How can a small helical protein grip a surface where hydrophobic side chains sit among lysines, glutamates and an arginine? It has to cover the greasy patches without stranding those charges away from water or a partner. That is the problem posed by this site on the NADPH-dependent 7-cyano-7-deazaguanine reductase of Trichormus variabilis.

Target sequence: MSNSSPETVSQPSQEVKYGEREIAEGQLITFPNPRVGRRYDINITLPEFTCKCPFSGYPDFATIYITYVPDERVVELKALKLYINSYRDRYISHEESANQILDDFVAACDPLEATVKADFTPRGNVHTVVEVKHRK

Starting minibinder, 84 residues: GLTLKEYIIEAIKLLIRFDKEDLRDLGKLIKKYKKEIKELEKNGGDPDYLENTKIAYQQNKDRYAHTKAEIKELKVELKEYENQ

The predicted pose of the binder on its target:
Amino acid sequence: MSNSSPETVSQPSQEVKYGEREIAEGQLITFPNPRVGRRYDINITLPEFTCKCPFSGYPDFATIYITYVPDERVVELKALKLYINSYRDRYISHEESANQILDDFVAACDPLEATVKADFTPRGNVHTVVEVKHRK
Amino acid sequence: GLTLKEYIIEAIKLLIRFDKEDLRDLGKLIKKYKKEIKELEKNGGDPDYLENTKIAYQQNKDRYAHTKAEIKELKVELKEYENQ
Repeated sequence: MSNSSPETVSQPSQEVKYGEREIAEGQLITFPNPRVGRRYDINITLPEFTCKCPFSGYPDFATIYITYVPDERVVELKALKLYINSYRDRYISHEESANQILDDFVAACDPLEATVKADFTPRGNVHTVVEVKHRK
Repeated sequence: GLTLKEYIIEAIKLLIRFDKEDLRDLGKLIKKYKKEIKELEKNGGDPDYLENTKIAYQQNKDRYAHTKAEIKELKVELKEYENQ
């Protein structure tokens, strides 16, 4: 209940309101880490990533693996799913997409450590896996 | 603006819509890969190319199954939120 559940969020002096634009844009949402000071890994698999090749315009498909050690905040999973889906119409390279996901993830929850691995479906005889790491 | 509960309800609805779009696109790709594999096997295509095409085919089948299961789970979750 104290993890990513929206039912446990409370604001003592001001009600938090969310804009319809944030939903459409896939903005990341975070909640307090229930065990600040405890070191533990969160492993998230997002198998439905798609974006568009900046050169051909054809879709690229990938499975995104996010592993992180939370500090004070954890990421809400519905918002993360929407954020990942926001790439579906973006023209972006394999390398840049993995880096952008990591940068946005770090900006949202400021983890102790995070890794993004983007495992793209093979095309022809080429299989690209991009792995990006962050530690503070 | 929306309350947090309303946000989650709208997010779930949007995720279901995206998943349904993905099922349609994946279905087309699965048919395309199946046809391509059959043609390569019949005509003796490059073995490495055939192997990679089979990998892509299986990955898209796995994505299809996952997406279908996710829609079912999202619909259950949506109903629970709407009944609160």

All structures here are model-generated, and every effect on binding is predicted from them, not measured.

The binder meets the site with an N-terminal loop and two helices. Helix 1 lays hydrophobic side chains against target I23, K78, K81 and L82, while helix 2 supplies mostly polar contacts. Each variant is built on the current lead, initially the starting design, and compared with it. Target residues are labelled as such, and all others belong to the binder.

H66L, in helix 2, is evaluated for its effect on binding, and the prediction is unfavorable. Histidine rests against target P47, whereas the leucine variant cannot be placed reliably on the target. Leucine may be a poor substitute for a flat, polar ring here.

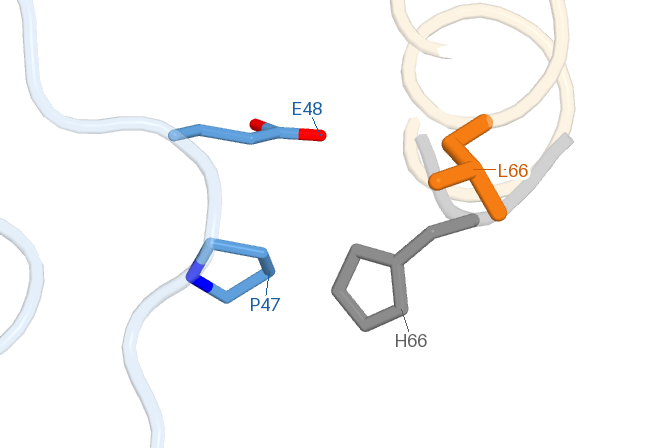
H66L near target P47 and E48, with the old side chain gray, the new one orange and target residues blue. In every panel, a dashed line is a polar contact in that particular model; only those that persist from model to model count as bonds in the text.

With N52E and R63M in helix 2, predicted binding appears diminished. N52 hydrogen-bonds to the backbone of target G124, while R63 touches target F61 and hydrogen-bonds to target T121 and the backbone of target P47. Losing these bonds could explain the result, but the variant has no trustworthy pose to inspect.

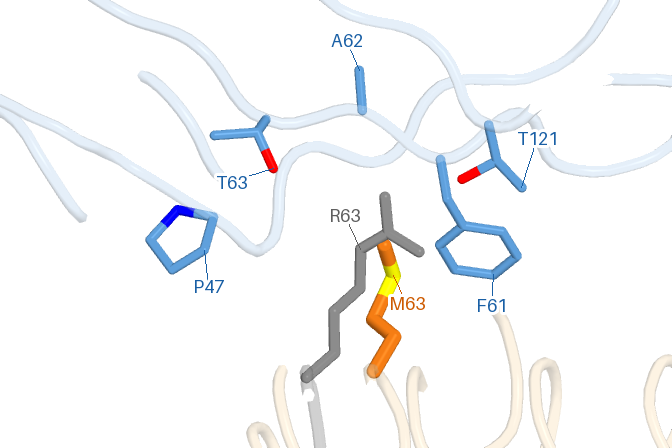
R63M with target P47, F61, A62, T63 and T121.

The predicted verdict on E10V with E77Q is that binding worsens. E10, in helix 1, only grazes target I23, while E77, in helix 2, forms a salt bridge with target K78. Neutral glutamine cannot keep that charge pairing, though with two mutations and an uncertain pose the blame stays unassigned.

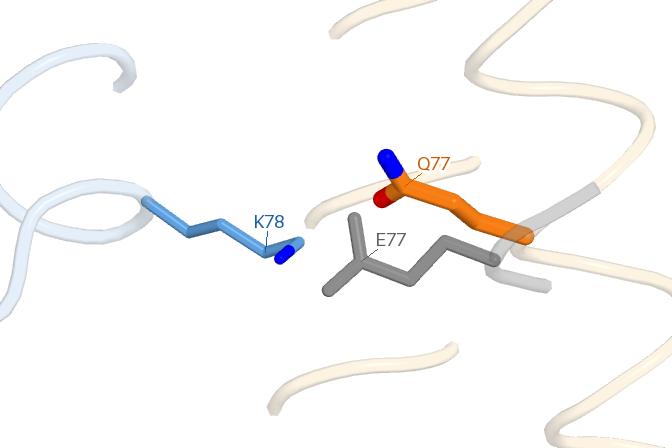
E77Q beside target K78.

For H66N with E77R, the computed call is unfavorable. The ring that meets target P47 is gone, and the partner of target K78 turns positive. Repulsion is a plausible cost, but the new contacts are too uncertain to read.

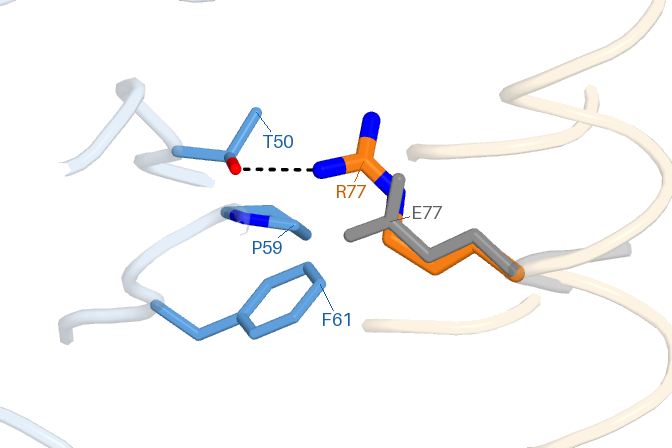
E77R with target T50, P59 and F61, the old binder laid onto the new pose.

In the presence of N52H, R63L and T67S, modelled binding appears weaker. T67, also in helix 2, has no stable target contact, but the other two mutations again replace side chains that hydrogen-bond to target loops. No dependable pose shows whether anything compensates.

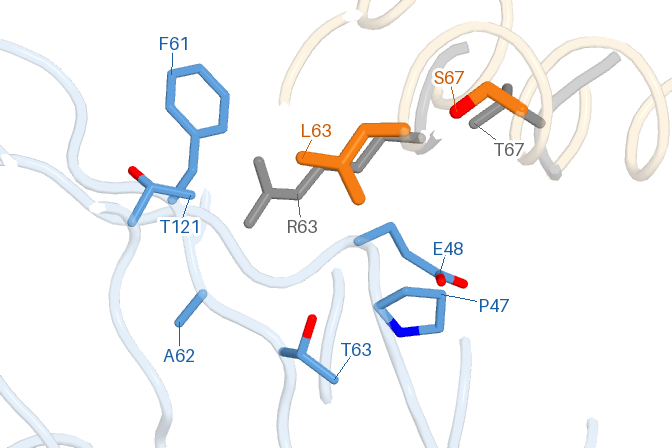
R63L and T67S with target P47, E48, F61, A62, T63 and T121.

The verdict for E77I alone is worse predicted binding. Isoleucine cannot form the salt bridge to target K78, and the binder's placement becomes uncertain. Every replacement of E77 fits the inference that its negative charge matters, and this one isolates the position.

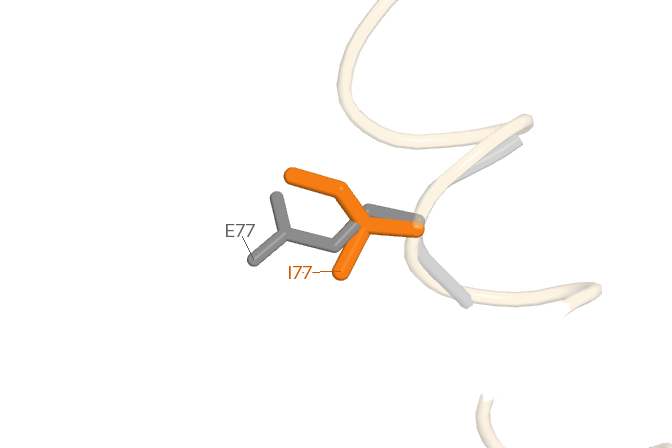
E77I, the old binder laid onto the new pose, with no target residue close enough to draw.

E21D, in helix 1, draws a neutral prediction. Glutamate only brushes target R88, whereas the shorter aspartate forms a salt bridge with it. Helix 2 meanwhile loses contacts with target P122 and G124, perhaps cancelling the gain. The starting design remains the current lead.

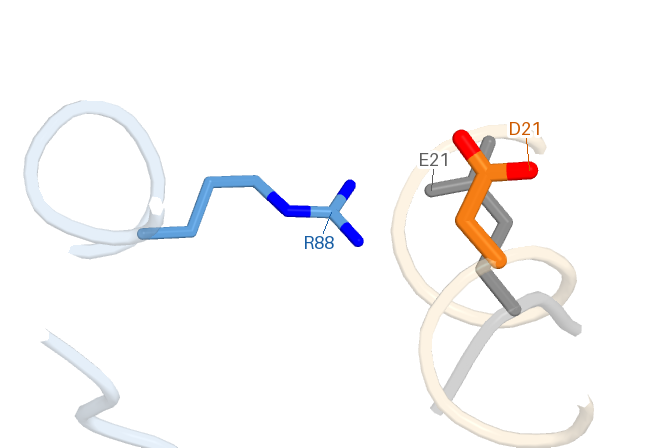
E21D beside target R88.

With Y33F, N52E and R63M together, predicted binding appears enhanced. In helix 1, Y33 has no steady partner, but F33, lacking the hydroxyl, packs against target Y58, and nearby L29 shifts from target F61 to target Y58 and P59. E52 and M63 give up their predecessors' hydrogen bonds, with methionine still lying on target F61.

Since N52E and R63M fare worse as a pair, Y33F makes the difference in this background, possibly by letting hydrophobic packing replace polar anchoring. All three mutations enter the current lead.

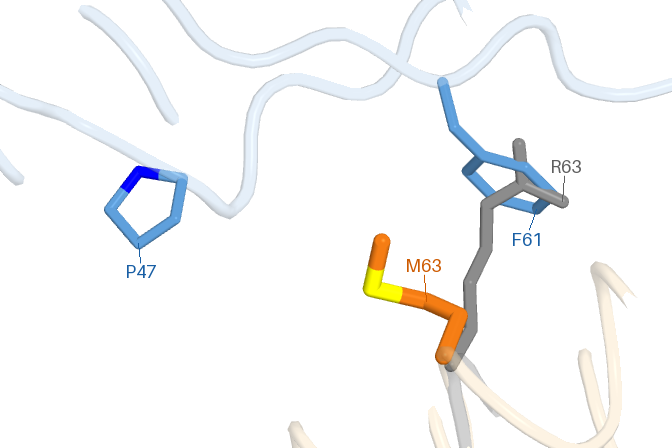
R63M with target P47 and F61, the old binder laid onto the new pose.

For E70I, in helix 2, the computed verdict is that binding worsens. E70 sits near the like charge of target E48 but also forms a salt bridge with target K81. Isoleucine keeps only the packing against target E48, suggesting that the bridge is worth more than the repulsion costs.

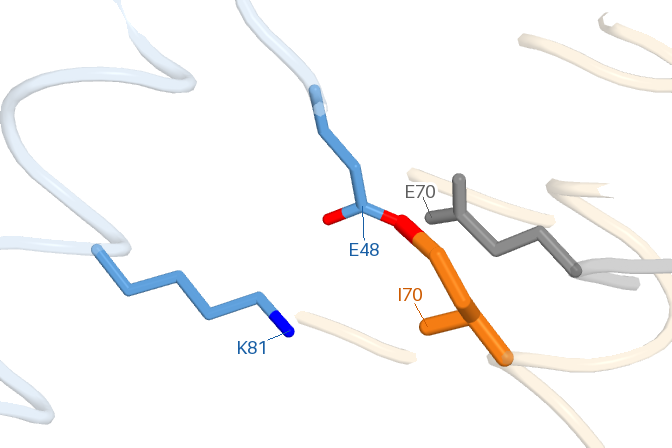
E70I with target E48 and K81.

M63I is evaluated next, and the prediction is strongly unfavorable. Methionine lies against target F61, while the isoleucine variant finds no convincing pose. A flexible, unbranched chain may fit this spot more easily, but the contacts do not explain so large a loss.

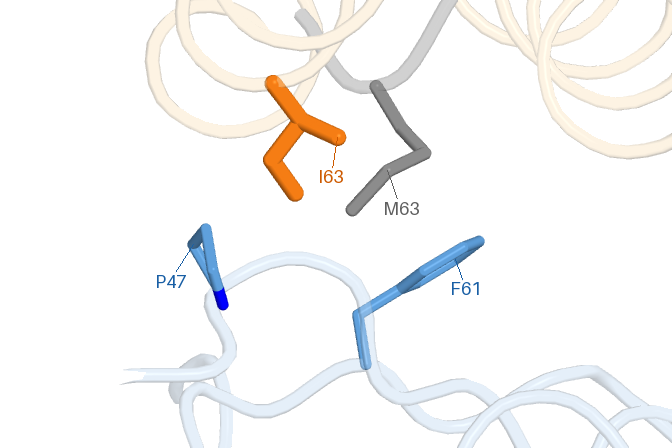
M63I with target P47 and F61.

In the presence of L4Y and E10V, both in helix 1, modelled binding appears stronger. Y4 keeps leucine's contacts with target Y18 and F31 and also reaches target E76, while I8 gains packing on target K78. V10, like the glutamate before it, only skims target I23. Tyrosine's broader surface may help, although neither mutation is isolated. Both join the current lead.

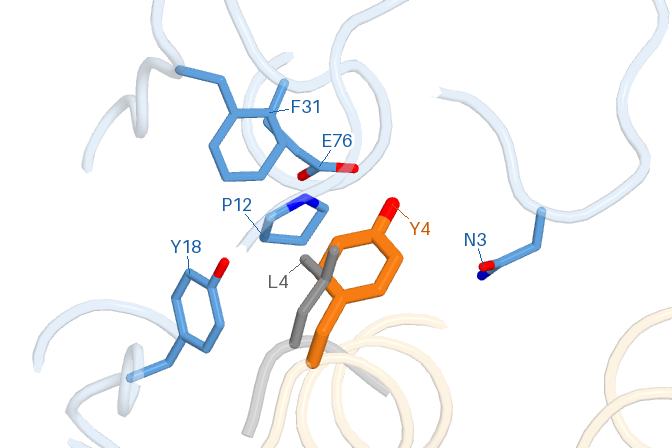
L4Y with target N3, P12, Y18, F31 and E76.

The verdict on L2K, L14V and E21R is poorer predicted binding. In the loop, position 2 moves its backbone hydrogen bond from target Y18 to target V16. In helix 1, V14 loses target I23 but reaches target E20 and L82. R21 trades the current lead's salt bridge with target R88 for one with target D89, leaving two arginines close together. Any of these shifts could contribute.

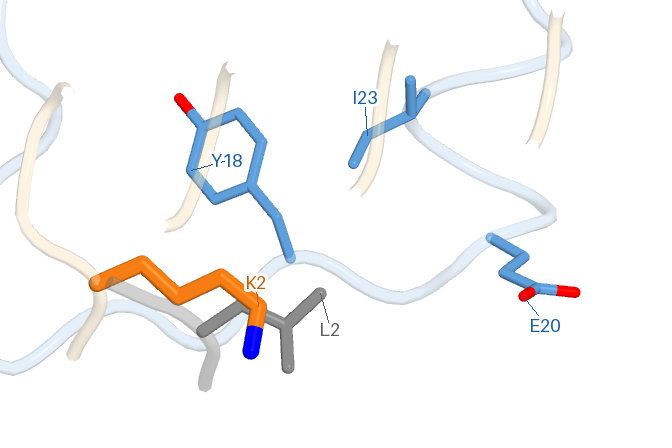
L2K with target Y18, E20 and I23.

For Y4A, the computed call is unfavorable. Tyrosine spans target Y18, F31 and E76, whereas alanine scarcely reaches the first of them, and I8 loses its contact with target K78. This single mutation suggests that a large side chain earns its place at position 4.

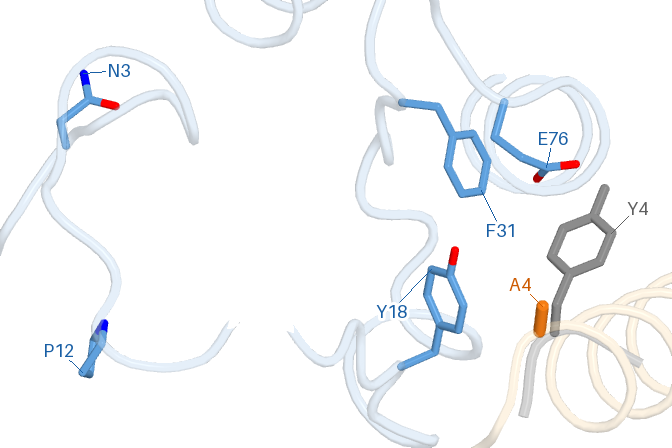
Y4A with target N3, P12, Y18, F31 and E76.

With R17K, F18L and E70I, predicted binding appears diminished. Neither residue at position 17 holds a target contact. Next to it in helix 1, F18 packs against target L82 and R88, which the smaller leucine hardly touches. E70I, already unfavorable alone, again removes the bridge to target K81, so the cost of losing the ring is unclear.

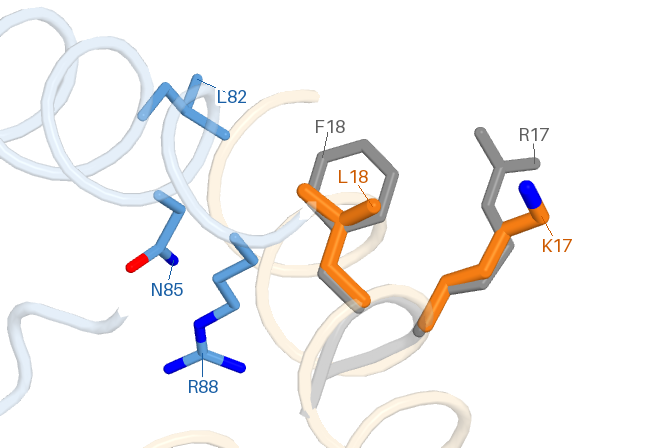
F18L and R17K with target L82, N85 and R88.

The predicted verdict on L2M is that binding improves. Leucine packs on target E20, while methionine settles on the hydrophobic target I23, arguably a better chemical match. The backbone hydrogen bond moves from target Y18 to target V16, which Y4 now touches too. That same bond appears in the unfavorable variant containing L2K, so it is no guarantee of a gain. L2M is carried into the current lead.

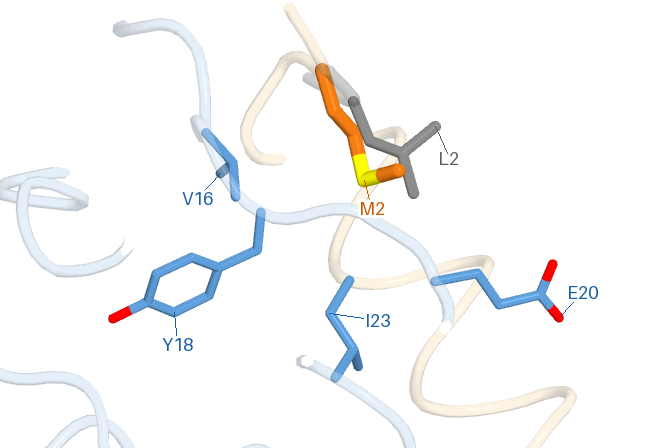
L2M with target V16, Y18, E20 and I23.

E52N, Q59L and L74Q, all in helix 2, receive an unfavorable prediction. Positions 52 and 74 stay at the fringe of the interface. Q59 packs on target F61 and hydrogen-bonds to the backbone of target P122, and leucine exchanges both for packing on target T121. The missing amide is a reasonable suspect, though unproven.

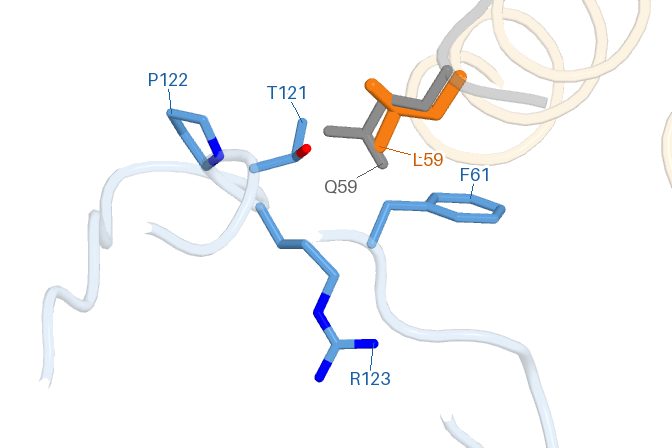
Q59L with target F61, T121, P122 and R123.

In the presence of M2Y, M63V and L74E, modelled binding appears essentially unaffected. Y2 returns the backbone bond to target Y18, keeps target I23 and hydrogen-bonds to target E20, while E74 gains a salt bridge with target K81. V63 still meets target F61, so branching alone is unlikely to explain M63I. Gains and losses may balance, and the current lead stays.

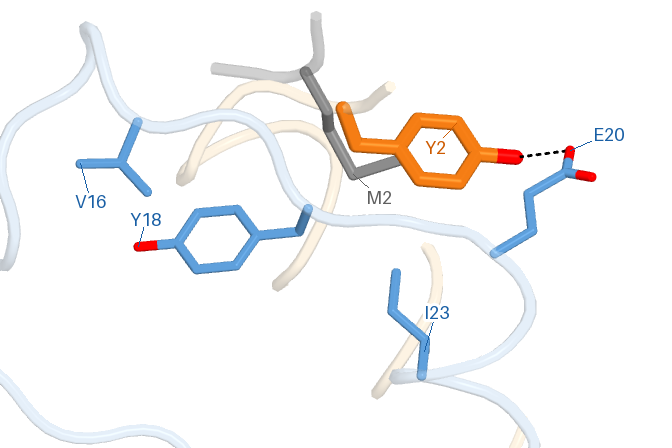
M2Y with target V16, Y18, E20 and I23.

For D19H, Q59Y and E70H, the computed verdict is weaker binding. In helix 1, D19 grazes target N85, whereas H19 packs on target E48. Y59 lies against target T121 and P122 without glutamine's hydrogen bond, and H70 reduces the salt bridge with target K81 to a hydrogen bond. The new packing apparently fails to repay these polar losses.

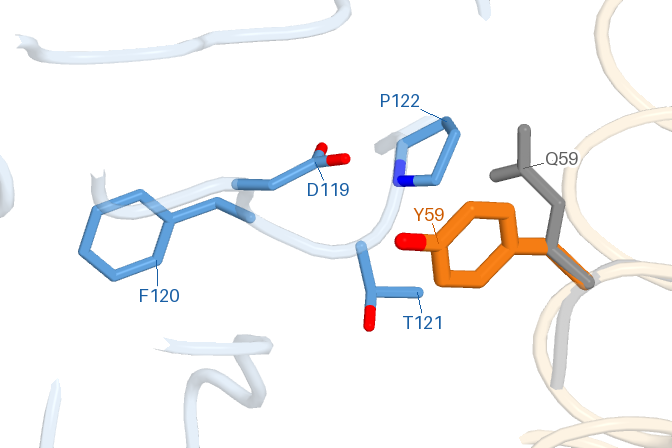
Q59Y with target D119, F120, T121 and P122, the old binder laid onto the new pose.

L15I, M63R and E70D are evaluated together, and the prediction is strongly unfavorable. I15, in helix 1, still packs on target K81 and L82, R63 keeps target F61 and regains its bond to target T121, and D70 retains the bridge to target K81. Elsewhere, Y7 loses its hold on target E76, and D19 approaches the like charge of target E48. These changes do not readily account for the size of the drop.

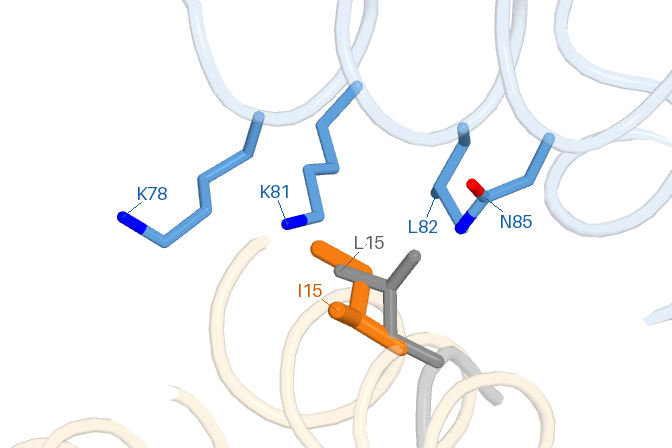
L15I with target K78, K81, L82 and N85.

The best design is therefore the lead carrying L2M, L4Y, E10V, Y33F, N52E and R63M. It is predicted to bind far better than the starting design, with moderate confidence in its modelled interface.

Final sequence: GMTYKEYIIVAIKLLIRFDKEDLRDLGKLIKKFKKEIKELEKNGGDPDYLEETKIAYQQNKDMYAHTKAEIKELKVELKEYENQ

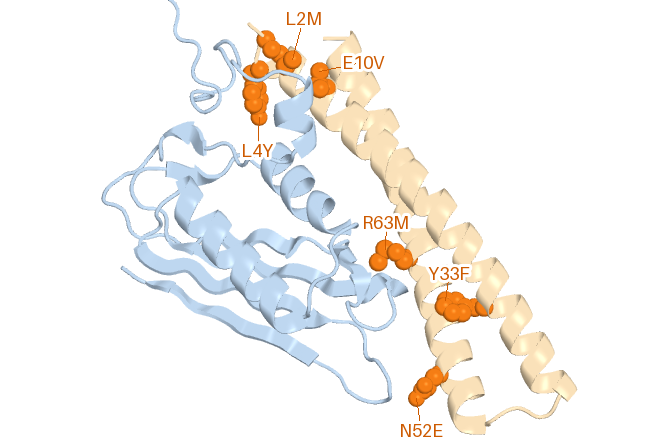
The final complex, with the target pale blue, the binder pale orange and side chains that differ from the start as orange spheres.

Against this target, the predictions favor a long hydrophobic face. At one end, they prefer methionine at position 2 against target I23, and tyrosines at 4 and 7 that both pack on and hydrogen-bond to target E76. In the middle, I8, I12, L15 and F18 cover target K78, K81 and L82. At the other end, L29, F33 and M63 meet target Y58, P59 and F61, an arrangement favored when Y33F accompanies N52E and R63M.

The predictions also favor acidic partners for the target's positive charges: E77 for target K78, E70 for target K81, and E21 and D22 for target R88. Histidine at 66 and, less certainly, glutamine at 59 are worth keeping as polar contacts. What they disfavor is removing the charge at 70 or 77, shrinking position 4 to alanine, and placing leucine at 66 or isoleucine at 63.